# Shaping a minibinder against a Paenibacillus glutaredoxin domain

The target is a glutaredoxin domain-containing protein from Paenibacillus, and the sequence here may be just one domain of it. Its binding site combines hydrophobic side chains, polar groups and exposed backbone across loops, helices and a strand.

Target sequence: MKIITVYTMPNCVYCTRIKEWLMENQIKYKEVGSNEIVDTDLIDTIQGFPFTIVKEENGDEHTVLGFNIDMLQKLI

Starting minibinder, 93 residues: QDELERIIDEAEENGEDAEEVGERLAEAAEERVDNDPNFSDDYLERIMTRYSRYYNRQNGLGEDGEEDEAGGAIKMPAYFKLLKLRAKLKKKR

Folding the sequences together gives this model.
Amino acid sequence: MKIITVYTMPNCVYCTRIKEWLMENQIKYKEVGSNEIVDTDLIDTIQGFPFTIVKEENGDEHTVLGFNIDMLQKLI
Amino acid sequence: QDELERIIDEAEENGEDAEEVGERLAEAAEERVDNDPNFSDDYLERIMTRYSRYYNRQNGLGEDGEEDEAGGAIKMPAYFKLLKLRAKLKKKR
């Protein structure tokens, strides 16, 4: 089972769009707001918002920057 | 009136460049993280929310049908400096 985590920030229209797409396609995901992040290594990894990490069952991780549906469809 | 609030108020009044405003906020906040026992992560979060709104308005983000070349992402550099400072404050609690 894939674990999909979407990192968001306040006042972020693209974050709203990606969440709407995921919900419309019945894709389960975890949302983590930027205000919930305390790990500075994670902050250094995030390239912008929304930032999506897809963790595969075998432990592989993939990242998607922004509202990039083409990339999300390849990974989900 | 608190300095961080004044920085944003002045930016809104004068139309100051959002990245410069963010750097001023980060500099002022960084000084207070270790030196002001009353400087809280909750307060800094409110400032960051105000800043993100100002940044987006100045850069025209969020309009329907408009997307940037990076697939529709917000890449607010000074915001990340503020995030690290807030994370530091949260760990001290």
């Amino acid at each position: 089972m894939k674990i999909i985590t979407v990192y968001t920030m306040p006042n972020c229209v693209y974050c709203t769009r990606i969440k709407e797409w995921l919900m419309e396609n019945q894709i389960k995901y975890k949302e983590v707001g930027s205000n919930e992040i305390v790990d500075t290594d994670l902050i250094d990894t995030i390239q912008g918002f929304p930032f999506t990490i897809v963790k595969e069952e075998n432990g592989d991780e993939h990242t998607v920057l922004g509202f990039n549906i083409d990339m999300l469809q390849k990974l989900i | 009136q608190d300095e961080l609030e004044r920085i944003i108020d002045e930016a809104e009044e004068n139309g100051e460049d959002a990245e410069e405003v963010g750097e001023r906020l980060a500099e002022a906040a960084e000084e207070r993280v270790d030196n002001d026992p009353n400087f809280s992560d909750d307060y800094l979060e409110r400032i960051m929310t105000r800043y993100s709104r100002y940044y987006n308005r100045q850069n025209g983000l969020g309009e329907d049908g408009e997307e940037d070349e990076a697939g529709g992402a917000i890449k607010m550099p000074a915001y990340f400096k503020l995030l690290k400072l807030r994370a530091k404050l949260k760990k001290k609690r």

The binder engages this site through helix 3, helix 4 and the long loop between them. All structures and effects here come from a structure prediction model, so real binding may differ.

## The helices flanking the site

What happens if we change the binder's asparagine 56 to threonine and alanine 87 to proline? The mutant is predicted to bind more weakly, so the starting design remains the running best. Thr56 keeps the hydrogen bond to the backbone of target Asn11, and Pro87 reaches target Thr40 as well as Val38. Proline lacks a backbone NH, however, and may disturb helix 4.

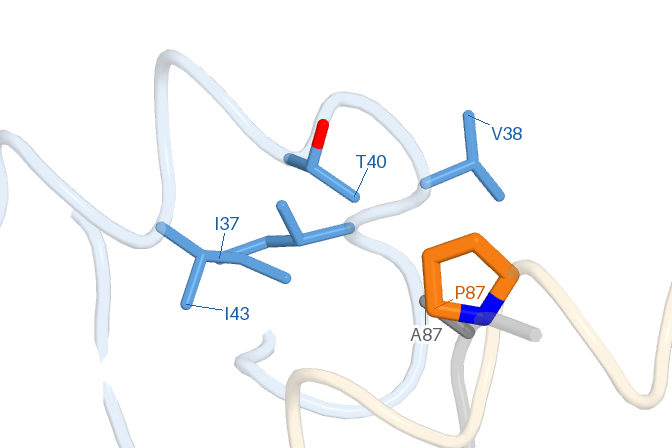
Alanine 87 to proline near target Val38 and Thr40, with the old side chain gray, the new one orange and target residues blue. Each close-up shows one of several predicted models, with close polar atoms joined by dashes; only those that persist from model to model count as bonds in the text.

How about arginine 53 to lysine with glycine 62 to tyrosine? Predicted binding is essentially unchanged, and neither mutation is kept. Before and after, these positions only graze target Asn11 and Val13, respectively.

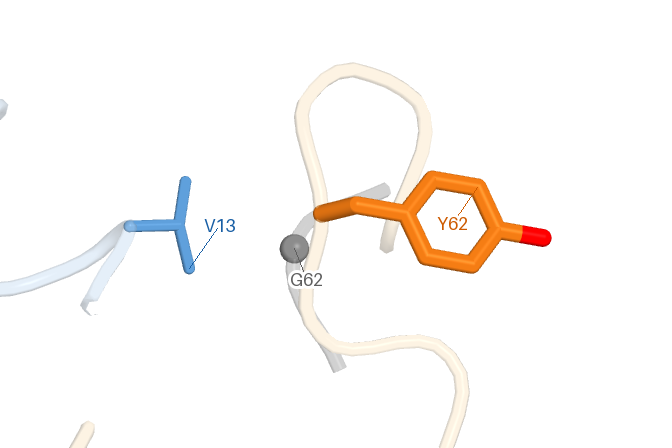
Glycine 62 to tyrosine beside target Val13.

What of serine 52 to lysine with arginine 53 to methionine? Predicted binding is greatly reduced. Lys52 trades serine's hydrogen bond to target Asn11 for one to that residue's backbone and leans on target Met9, while Met53 finds no steady partner. Binder Thr49 loses its backbone hydrogen bond to Asn11, suggesting that helix 3 sits less comfortably.

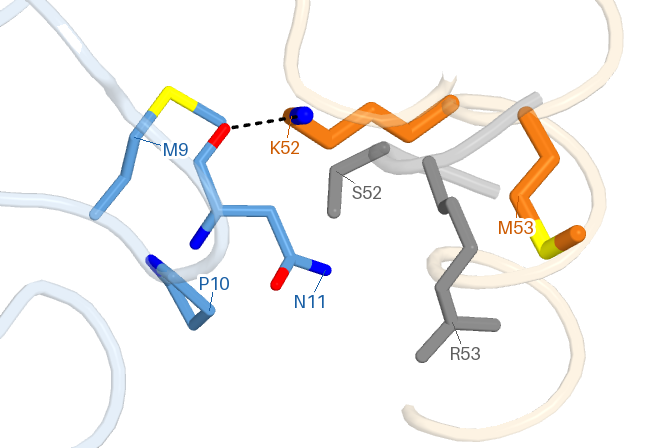
Serine 52 to lysine and arginine 53 to methionine near target Met9, Pro10 and Asn11.

What if asparagine 56 to threonine comes with alanine 87 to valine? This mutant is predicted to bind more tightly and becomes the running best. Thr56 keeps its hydrogen bond and nestles against target Asn11, Val87 covers target Thr40 as well as Val38, and binder Leu61 gains a backbone hydrogen bond with target Val13. Only position 87 distinguishes this from the proline mutant, so valine is the better fit, probably because it reaches the same surface without interrupting the helix.

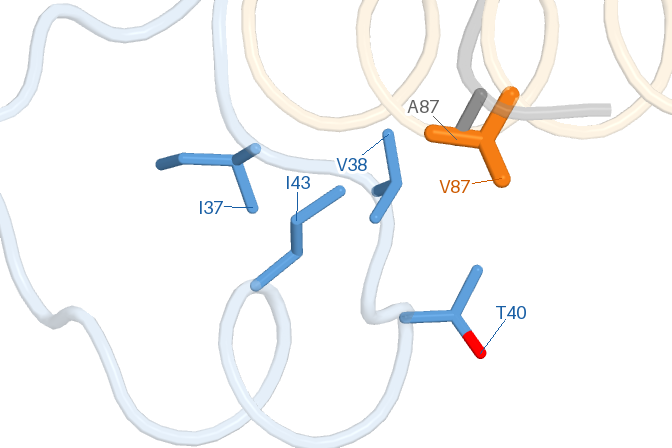
Alanine 87 to valine near target Val38 and Thr40.

From here, what do serine 52 to histidine and leucine 61 to phenylalanine do? They are predicted to weaken binding sharply. His52 presses against target Met9 and Asn11, with its hydrogen bond now going to the backbone of target Pro10. Phe61 loses leucine's hold on target Val13 and Tyr14, and binder Glu45 and Thr49 lose their hydrogen bonds.

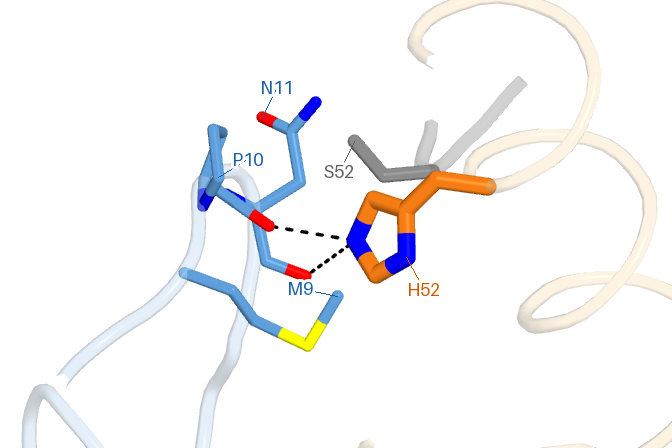
Serine 52 to histidine beside target Met9, Pro10 and Asn11.

And serine 52 to glutamine with glycine 62 to leucine? Predicted binding is reduced. Gln52 hydrogen bonds to target Pro10 and Asn11, and Leu62 turns a glancing contact with Asn11 into a firm one. Yet binder Glu45, Thr49 and Arg53 all lose contacts, so local gains may come at the expense of the rest of helix 3.

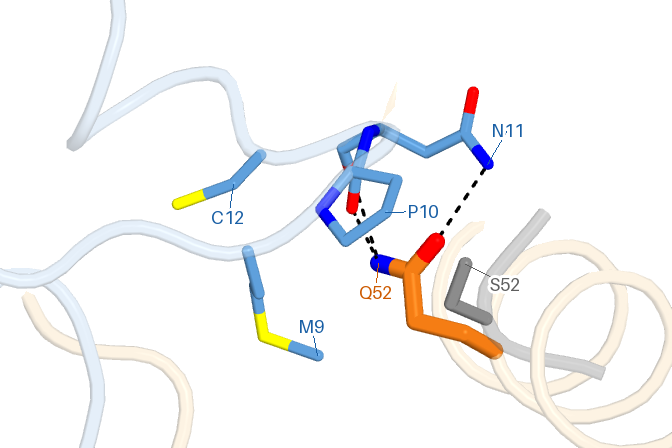
Serine 52 to glutamine near target Met9 through Cys12.

Where do serine 52 to phenylalanine and lysine 84 to glutamate lead? The mutant is predicted to bind far more weakly. It cannot be placed reliably on the target, so its contacts are unknown. Chemically, phenylalanine cannot supply serine's hydrogen bond to target Asn11, and glutamate could repel target Asp44, lysine's salt bridge partner.

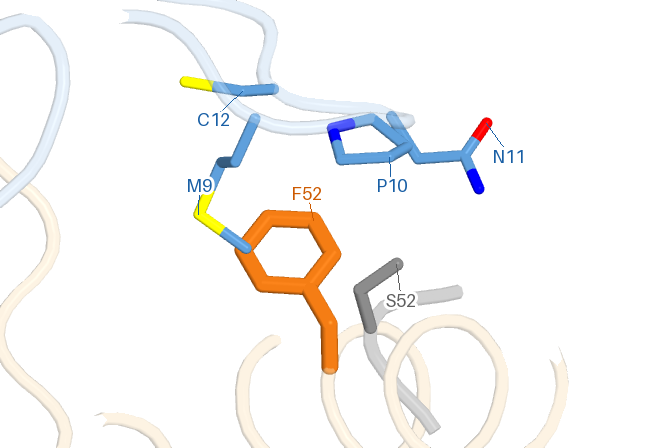
Serine 52 to phenylalanine with target Met9 through Cys12.

## The long loop and its neighbouring helices

What follows from glutamate 45 to glutamine and alanine 70 to isoleucine? Predicted binding stays about level, and the running best stands. Gln45 still rests against target Asn35 but loses the hydrogen bond, while Ile70, like alanine, only skims the area around target Phe67.

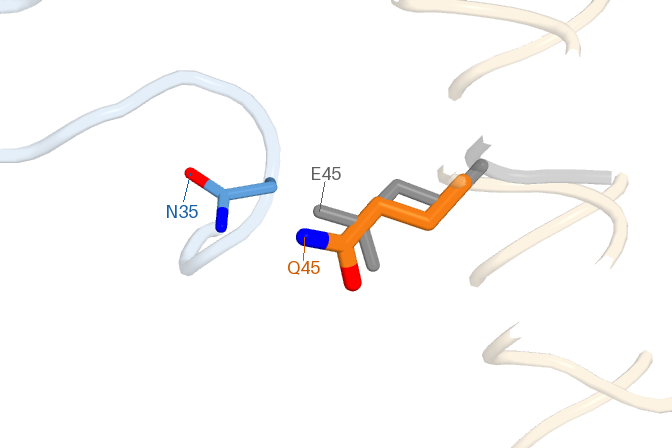
Glutamate 45 to glutamine beside target Asn35.

How do aspartate 42 to serine and glycine 65 to alanine fare? Predicted binding is improved, and both mutations join the running best. Position 42 has no steady target contact in either form. Where glycine only brushed the target, Ala65 lies against target Tyr14 and hydrogen bonds through its backbone to target Arg17. The backbones of binder Glu63 and Glu66 gain bonds to Arg17 and Tyr14, respectively, although binder Thr56 and Leu61 lose their hydrogen bonds. Alanine, being less flexible than glycine, may settle the loop here.

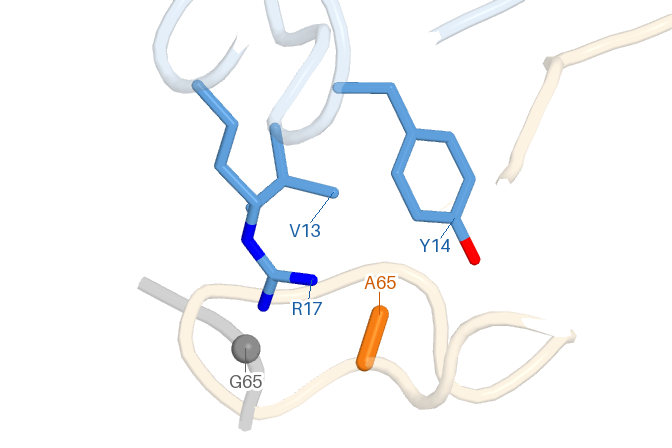
Glycine 65 to alanine near target Val13, Tyr14 and Arg17, with the old binder laid onto the new pose.

What if we return alanine 65 to glycine and valine 87 to alanine? This is predicted to weaken binding, so Ala65 and Val87 stay. The loop's backbone bonds to target Tyr14 and Arg17 disappear, and Ala87 meets target Val38 but no longer Thr40. The cost cannot be divided between the two mutations.

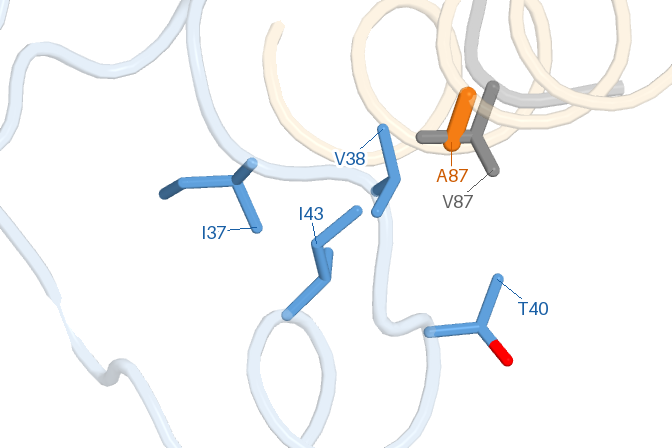
Valine 87 to alanine near target Val38 and Thr40.

What comes of phenylalanine 80 to leucine with arginine 86 to leucine? The pair is predicted to strengthen binding and enters the running best. Leu80 retains contact with target Phe49 but gives up target Ile46 and Gly48. Leu86 stays against target Asn35 without arginine's hydrogen bond. Binder Thr49 picks up target Pro10, but the contacts do not readily explain the improvement.

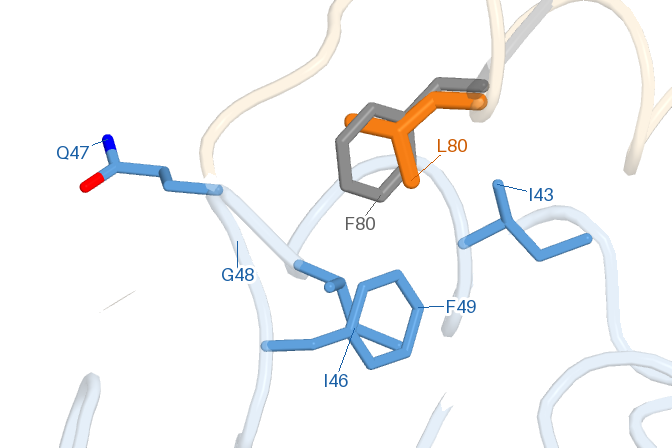
Phenylalanine 80 to leucine near target Ile46, Gly48 and Phe49.

How does the loop take leucine 61 to arginine and alanine 65 to valine? Predicted binding is much reduced. Arg61 loses leucine's contact with target Tyr14. Val65 still touches that ring but no longer bonds to target Arg17, and the backbone bonds from binder Glu63 and Glu66 vanish too. The new charge, the added bulk or both may reshape the loop.

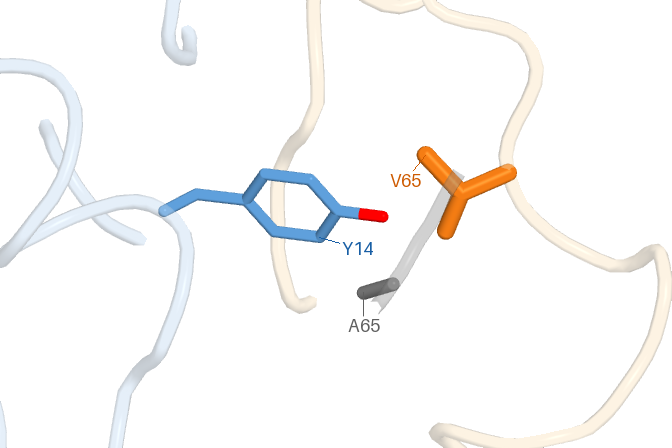
Alanine 65 to valine beside target Tyr14, with the old binder laid onto the new pose.

## Around the hydrophobic centre

What about arginine 53 to glutamate with lysine 75 to phenylalanine? Predicted binding is about the same, and neither is carried forward. Position 53 contacts target Asn11 with either charge. Phe75 settles onto target Gln47 and Leu65, which lysine only grazed, but the pair brings no clear benefit.

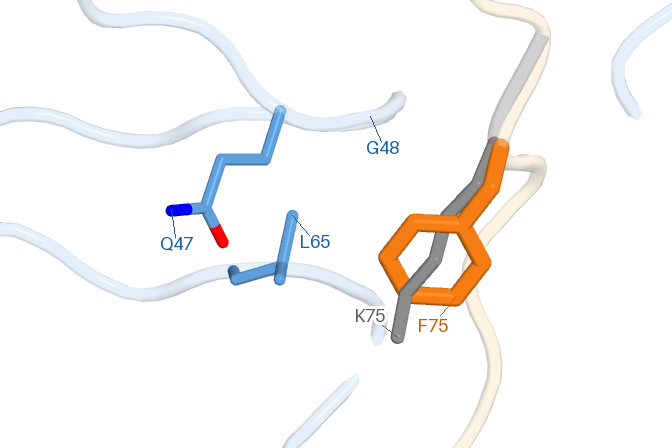
Lysine 75 to phenylalanine near target Gln47, Gly48 and Leu65.

What should we expect from glycine 71 to valine and leucine 86 to arginine? This mutant is predicted to bind more weakly. Arg86 regains its hydrogen bond to the backbone of target Asn35, and Val71, like glycine, makes only faint contact near target Phe67. Binder Glu67 loses its salt bridge to target Arg17, perhaps because branched valine restricts the loop's backbone.

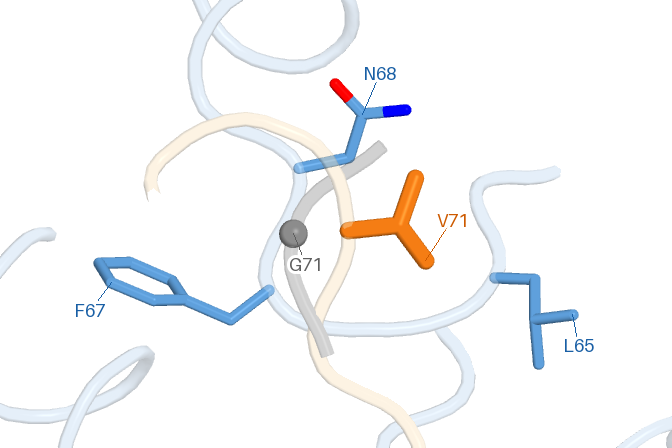
Glycine 71 to valine near target Leu65, Phe67 and Asn68.

And if we change isoleucine 74 to lysine and leucine 80 to valine? Predicted binding falls steeply. Ile74 sat against target Met9, Cys12 and Tyr14 and paired its backbone with target Phe49, and Lys74 does none of this. The shorter Val80 also loses Phe49. A charged side chain probably suits this nonpolar pocket poorly, though both mutations may contribute.

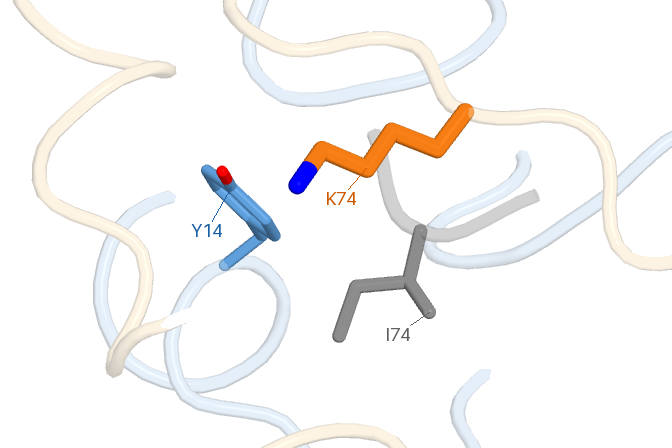
Isoleucine 74 to lysine near target Tyr14, with the old binder laid onto the new pose.

What is the effect of lysine 75 to glutamate with leucine 83 to phenylalanine? The mutant is predicted to bind much more weakly. Position 75 remains marginal, while Phe83 keeps leucine's contacts with target Ser34, Ile43 and Phe49 and adds Ile37. Farther away, binder Glu45, Glu63 and Ala65 lose contacts. The larger ring may shift the binder, but the charge reversal could also matter.

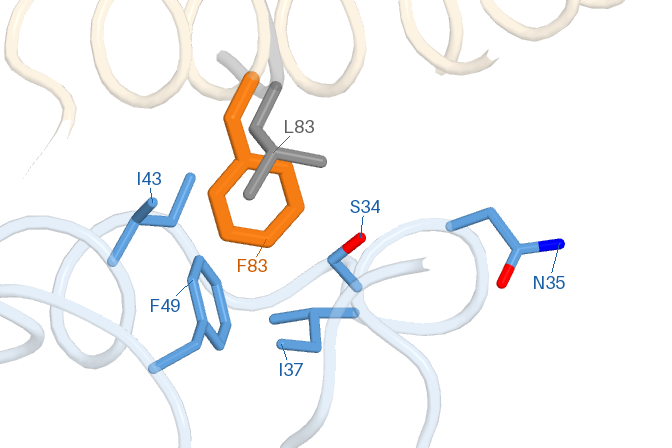
Leucine 83 to phenylalanine among target Ser34, Ile37, Ile43 and Phe49.

## The whole interface

The overall best design carries aspartate 42 to serine, asparagine 56 to threonine, glycine 65 to alanine, phenylalanine 80 to leucine, arginine 86 to leucine and alanine 87 to valine. It is predicted to bind far more tightly than the start, with a confidently modelled interface.

Final sequence: QDELERIIDEAEENGEDAEEVGERLAEAAEERVDNDPNFSDSYLERIMTRYSRYYTRQNGLGEDAEEDEAGGAIKMPAYLKLLKLLVKLKKKR

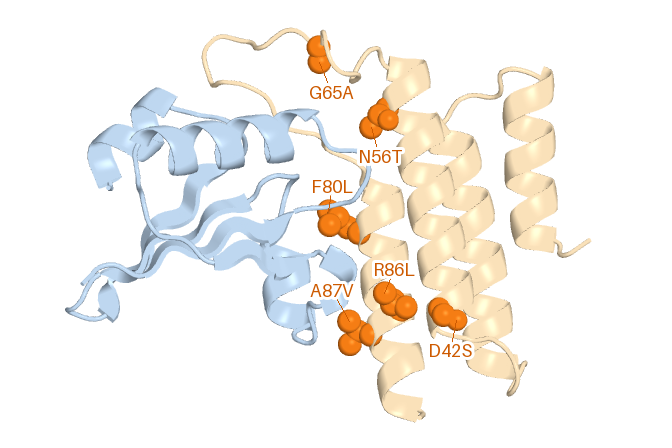
The final complex, with the target pale blue, the binder pale orange and side chains that differ from the start as orange spheres.

What, then, does this target want? The predictions favor a hydrophobic centre, with binder Ile74, Met76, Tyr79, Leu80 and Leu83 covering the surface around target Met9 and Phe49. Along helix 4, they favor valine at binder position 87 against target Val38 and Thr40, and the best design keeps positive Lys84 opposite target Asp44.

In the binder's loop, they favor nonpolar Leu61 and small Ala65 against target Tyr14, acidic Glu67 facing target Arg17, and flexible Gly71. On helix 3, they favor small, polar Ser52 beside target Asn11. Every mutant with a larger residue there fares worse, although each carries a second mutation.

The predictions argue against proline at binder position 87 and, less directly because the mutations are paired, against charge at 61 or 74 and extra bulk at 52, 65, 71 or 83. They generally favor side chains that fit their own patch while leaving the rest of the interface in place.